# Redesigning a minibinder for a DUF882 protein

The target is a DUF882 domain-containing protein from Nitrospirota.

Target sequence: MNTTDQSKWIWTRRAFLQISLVGTLLLSDRLVGPQPVQARELPEGRLTLVNVWTNERLDVTYRDEDGNYDLPALDDVNYLLRCHYTGEVGAIDVRVLEHVNLVQAKLGSRQEIHVISGFRSPEYNAMLVRTDRHVAKNSLHMQGQAIDLLIPGVPTTKLRQAALELQYGGIGSYKRSSYVHLDSGPFRHW

Starting binder: MTKKEMAELVRRFVKLGYFIPIFHNAADKVFGGKEKELKEEIVEKYGKASDEERKKILLELADILD

Co-folded model of the target and the binder:
């Protein structure tokens, strides 16, 4: 188990490191060090999401430049990512949104994200368990903590690799699939 | 969603390798609420099926919907 979340550390360290670099340069050779890691502010809290089942599109700013989450915007996200089978709306963990946003920023993409699965109602997940022994009875999708997605025009291998380098949370993909699973659980991959 | 639209989604999801979630939506569209015993039999068969068999079942459902 990874007990350290480096993606959070990277994104939340602000200009402090830049001040340290200036001090290092002033002492010439004994102060020459690596460039400070750029302030680890999260990317702009904006996503364009498409529900592939309904073709509903949401272009949303869910977090402002001060880092405050916009509750009405998050309600819109919850609705867009509702269980596609039952229509039940569950609360999406904002850490899932940040995982997706970090991956997209690492890819340098602002393209729309096609969501195949977000929240799964308990009823729907129980049906899936009956037809696939690999579906967890306590799936993170049931907790609003997972999303299955693709980005049009982005190869699955690039999407997966970007997520692997971030080590933000769980990552799943399969050789014959064109989508990736991202979650807000511990870093792990399959 | 129309039956034809569901058939298009089924075929798209087969290409994506997303077999399990789309099955339930497709089966419900084919059987509705009327053929509960037959639907349950197909659900059980689908749960035991290999990915190759699942792909075949999904494409048959799509053909029925189309």

All structures and binding outcomes here are predictions from modelled complexes, not measurements.

## Candidate 1: Y18Q

Binder Y18 lies in a loop, with no reliable contacts because the starting design docks uncertainly. For predicted binding, is Y18Q an upgrade or a downgrade?

Result: A predicted downgrade. Docking remains uncertain, so contacts cannot explain the loss. The starting design stays the incumbent, or best so far.

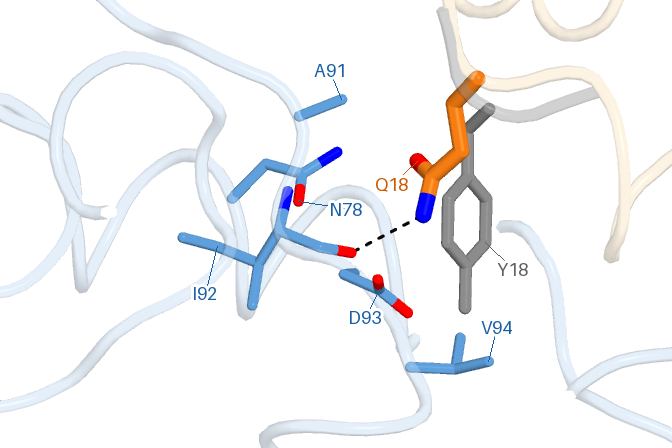
Y18Q near target N78, I92 and D93, with the old binder overlaid on the new pose (old side chain gray, new orange, target blue). Dashes in these pictures mark polar contacts in a single prediction; some don't hold up in repeat predictions, and the text doesn't count them.

## Candidate 2: I22K

Binder I22, in helix 2, also lacks reliable contacts. Would I22K be a step backward?

Result: Yes, predicted binding worsens. A charge replaces a hydrophobic side chain, but without a dependable pose the cause is unclear. The incumbent stays.

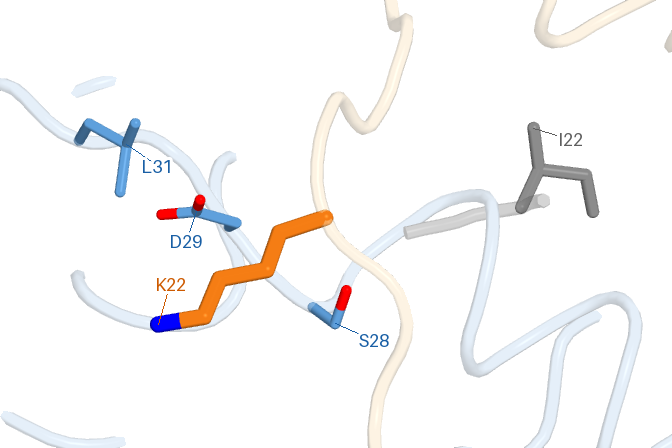
I22K near target S28, D29 and L31, with the old binder overlaid on the new pose.

## Candidate 3: N25M

Binder N25, in helix 2, has no established partner. Does N25M leave the target bound more firmly in the model?

Result: No, about as firmly, by prediction. M25 rests against target W53 and Y85, plausible neighbours for a nonpolar side chain, but brings no clear gain and is not kept.

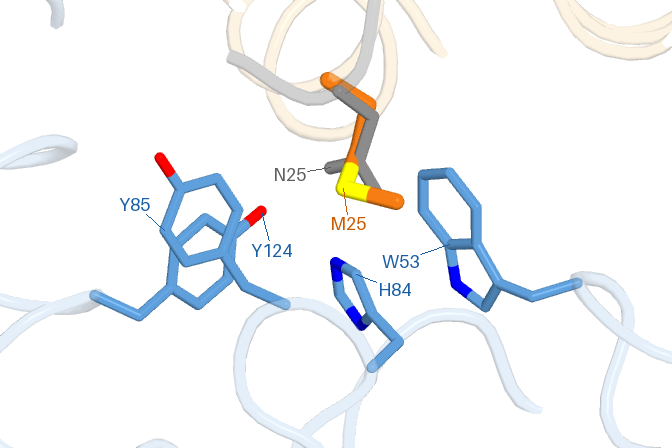
N25M with target W53, H84, Y85 and Y124.

## Candidate 4: R54H

Binder R54 sits in helix 4, its partners unknown. Does predicted binding survive R54H intact?

Result: No, it is expected to weaken. Histidine is shorter and mostly uncharged, but neither design docks clearly enough to show why that matters. The incumbent stays.

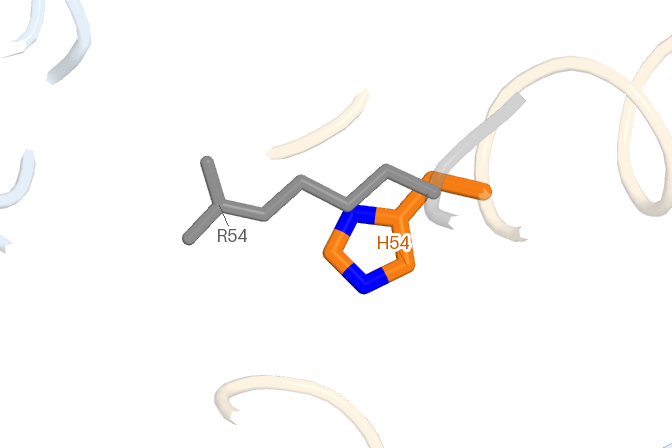
R54H, with the old binder overlaid on the new pose and no target residue close enough to draw.

## Candidate 5: I20S

Binder I20 is a loop residue without dependable contacts. Is the I20S variant a poorer binder in the model?

Result: No, it is predicted to be far better. The design now docks confidently, with S20 hydrogen-bonding to target T131, including its backbone, and nestling against T131 and D132. A small hydroxyl-bearing residue probably suits this polar spot better than a branched hydrocarbon. This candidate becomes the incumbent.

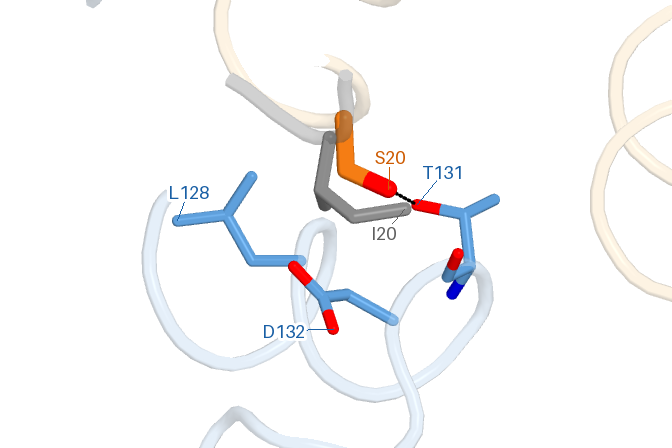
I20S with target L128, T131 and D132.

## Candidate 6: G17V

Binder G17, in the same loop, hydrogen-bonds through its backbone to target S177. Is G17V a predicted upgrade or downgrade?

Result: A large predicted downgrade, and the pose becomes unreliable. Valine may crowd the target or resist a backbone turn that glycine makes easily. G17 stays.

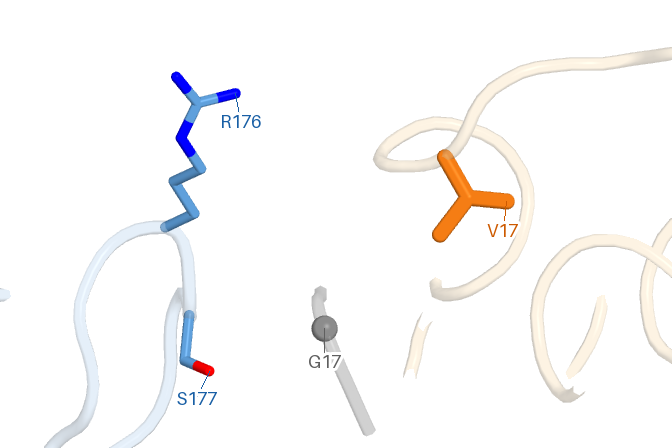
G17V overlaid on the earlier design's pose, with target R176 and S177.

## Candidate 7: R12H

Binder R12, in helix 1, hydrogen-bonds to target H114. Would R12H be a step backward?

Result: Yes, predicted binding worsens sharply, and docking turns uncertain. Histidine probably lacks the reach to preserve that bond. R12 stays.

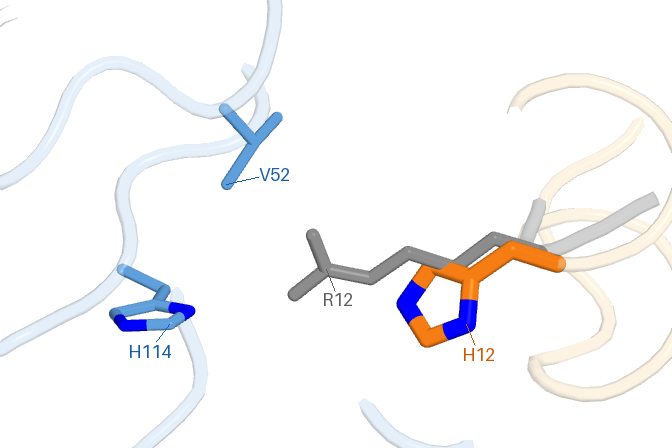
R12H with target V52 and H114.

## Candidate 8: V43I

Binder V43, in helix 3, only grazes target R130 and T131. Does V43I give a firmer modelled hold than the incumbent has?

Result: No, the predicted hold is about equal. I43 brushes the same residues, so the extra carbon seems to matter little at this edge. V43 stays.

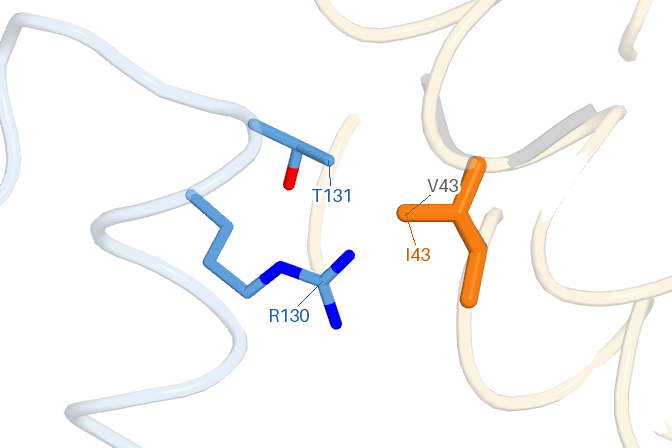
V43I with target R130 and T131.

## Candidate 9: G17L

Binder G17 still makes its backbone bond to target S177. Does predicted binding survive G17L intact?

Result: No, it is expected to weaken greatly, with no trustworthy pose. Leucine lacks valine's branching beside the backbone yet fares poorly too, suggesting a need for glycine's small size or flexibility. G17 stays.

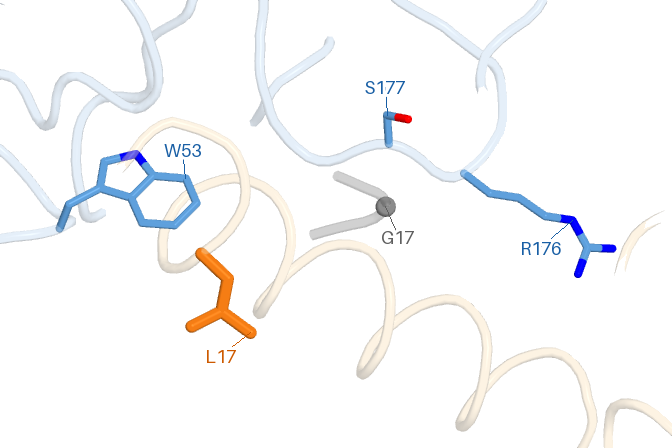
G17L overlaid on the earlier design's pose, with target W53, R176 and S177.

## Candidate 10: S20P

Binder S20 hydrogen-bonds to target T131 and touches D132. Is the S20P variant a poorer predicted binder than the incumbent?

Result: Yes, far poorer in the model, and docking is unresolved. Proline has neither a hydroxyl nor a backbone NH to donate hydrogen bonds, and may also distort the loop. S20 stays.

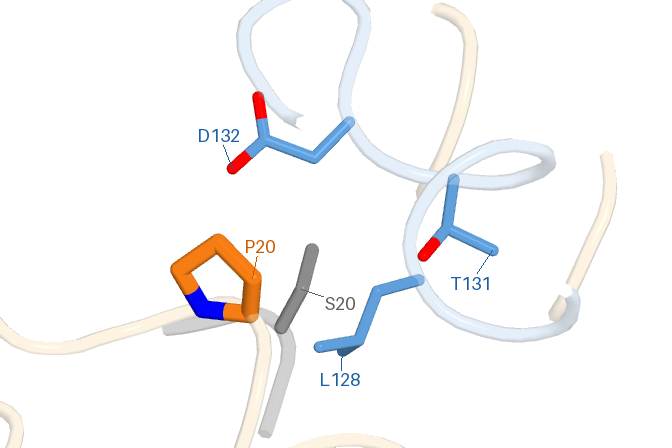
S20P with target L128, T131 and D132.

## Candidate 11: R54A

In the incumbent, binder R54 hydrogen-bonds to the backbone of target T131, despite the positive target R133 nearby. Is R54A a predicted upgrade or downgrade?

Result: A large predicted downgrade, with no dependable pose. Arginine's long reach and hydrogen bonding apparently outweigh any repulsion, which also fits the earlier loss with histidine. R54 stays.

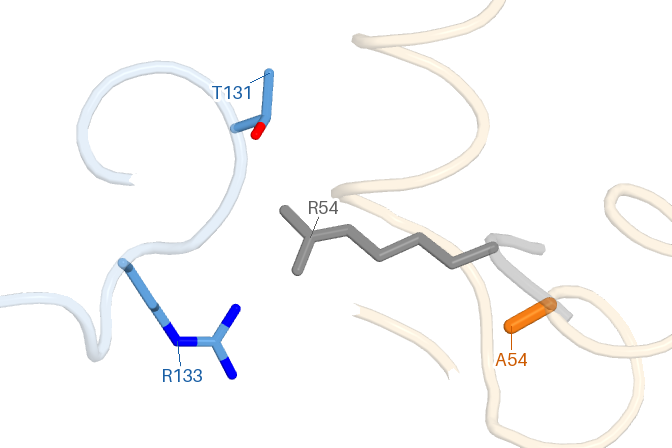
R54A with target T131 and R133.

## Candidate 12: S20Y

Binder S20 lies against target T131 and D132, hydrogen-bonding to T131. Would S20Y be a step backward?

Result: Yes, predicted binding worsens greatly. Y20 touches target D132 but loses T131. Binder L16, G17 and P21 lose contacts with target L150, S177 and L128, respectively. Binder Y18 gains packing against target L150 and S178, and binder L16 gains a backbone bond to S178, evidently without compensating. The bulky ring probably displaces the loop, so a hydroxyl alone seems insufficient. S20 stays.

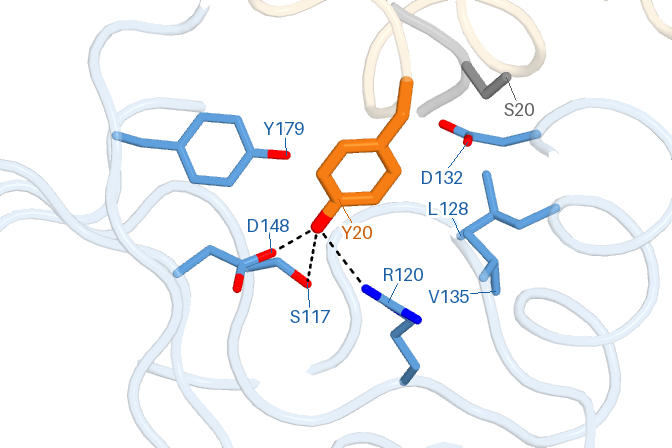
S20Y with target R120, L128, D132 and V135.

## Candidate 13: L16Y

Binder L16, in helix 1, leans on target L150 and shares a backbone hydrogen bond with target S178. Does L16Y leave the target bound more firmly in the model?

Result: No, much less firmly, by prediction. Y16 keeps both contacts and adds target I116, but binder G17 loses its bond to target S177, and binder S20 its packing against target T131. The larger side chain may push the adjoining loop out of place. L16 stays.

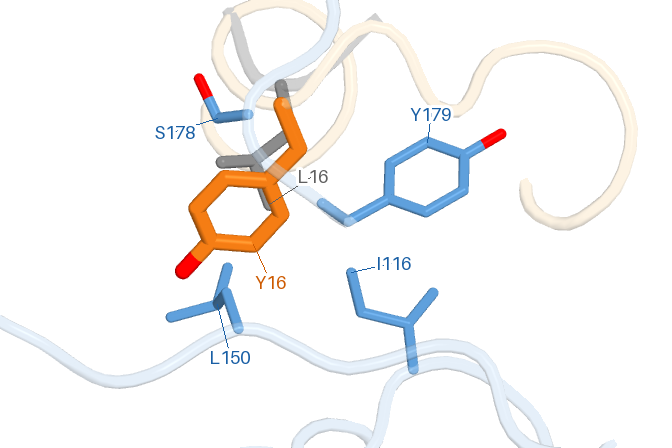
L16Y with target I116, L150, S178 and Y179.

## Candidate 14: D28R

Binder D28, in helix 2, touches and hydrogen-bonds to target Y85. Does predicted binding survive D28R intact?

Result: No, it is expected to weaken greatly, and docking becomes doubtful. A short hydrogen-bond acceptor probably suits the tyrosine hydroxyl better than a long, positive donor. D28 stays.

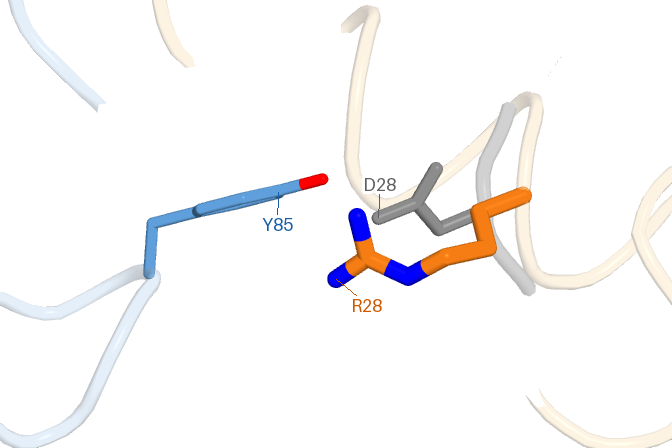
D28R overlaid on the earlier design's pose, with target Y85.

## Candidate 15: P21E

Binder P21, a loop residue, rests against target W53 and L128 and makes a backbone hydrogen bond to target Y124. Is the P21E variant a poorer predicted binder?

Result: No, it is predicted to be better. E21 gives up target W53 but keeps L128 and the Y124 bond. It forms a salt bridge with target R120, hydrogen-bonds to H84 and S117, and presses against H84, R120 and Y124. These polar partners probably outweigh repulsion from nearby target D148.

Meanwhile, binder S20 trades its contacts with target T131 for a hydrogen bond to D132, and binder H24 gains packing against target Y85 and Y124. This candidate becomes the incumbent, carrying I20S and P21E.

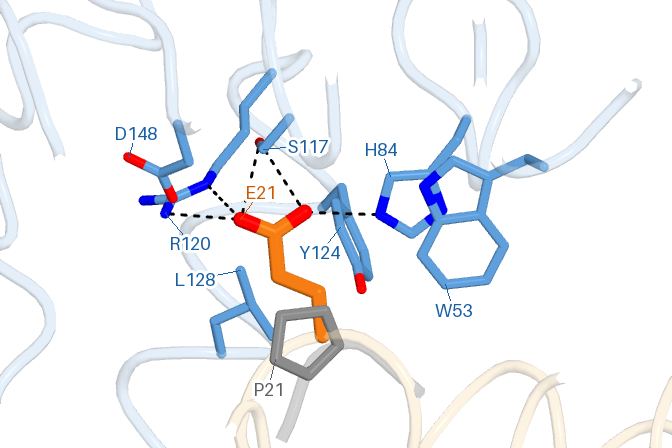
P21E with target H84, S117, R120, Y124 and D148.

## Candidate 16: N25P

Binder N25 now lies against target W53 and Y85. Is N25P a predicted upgrade or downgrade?

Result: A predicted upgrade, and it is kept. P25 touches the same residues, so the contacts alone do not explain the gain. Its compact ring may fit the aromatic surface or stiffen the early part of helix 2. Methionine made little difference here, though in the starting design, so nonpolar character alone may not suffice.

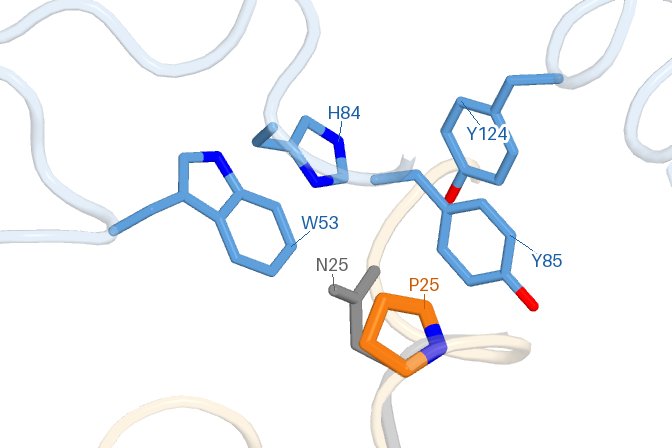
N25P with target W53, H84, Y85 and Y124.

## What the target wants from a binder

The best design carries I20S, P21E and N25P. It docks confidently and is predicted to bind far better than the starting design.

Final binder: MTKKEMAELVRRFVKLGYFSEIFHPAADKVFGGKEKELKEEIVEKYGKASDEERKKILLELADILD

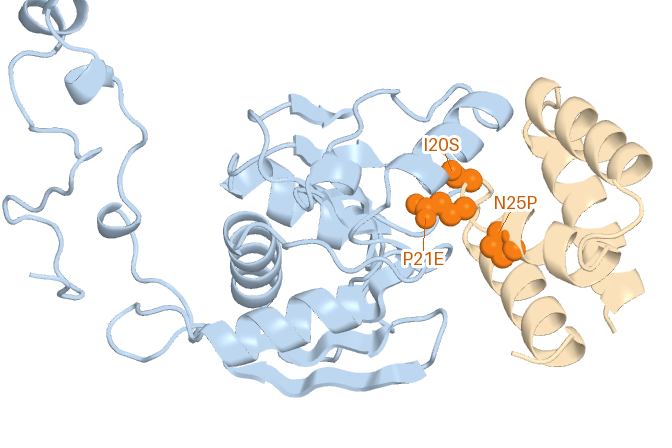
The final complex, with the target pale blue, the binder pale orange and the changed side chains as orange spheres.

The predictions favor a small polar residue at binder position 20, beside target T131 and D132, and glutamate at 21, reaching target H84, S117 and R120. They favor proline at 25, against target W53 and Y85.

Hydrophobic packing surrounds these contacts. Binder L9, F13 and I22 cover target W53, while binder L16 meets target L150. Binder Y18 lies against target I116 and Y179 and hydrogen-bonds to D148, and binder H24 meets target Y85, Y124, M127 and T131. The contributions of L9, F13 and H24 are untested.

The models also favor keeping binder R12 for target H114, binder D28 for target Y85, and binder R54 for the target's T131 backbone and a salt bridge with D132. They disfavor added bulk at binder positions 16, 17 and 20, proline at 20, shorter replacements for R12 or R54, and arginine at 28. Glutamine at 18 and lysine at 22 also fare worse, though only uncertain poses support that comparison.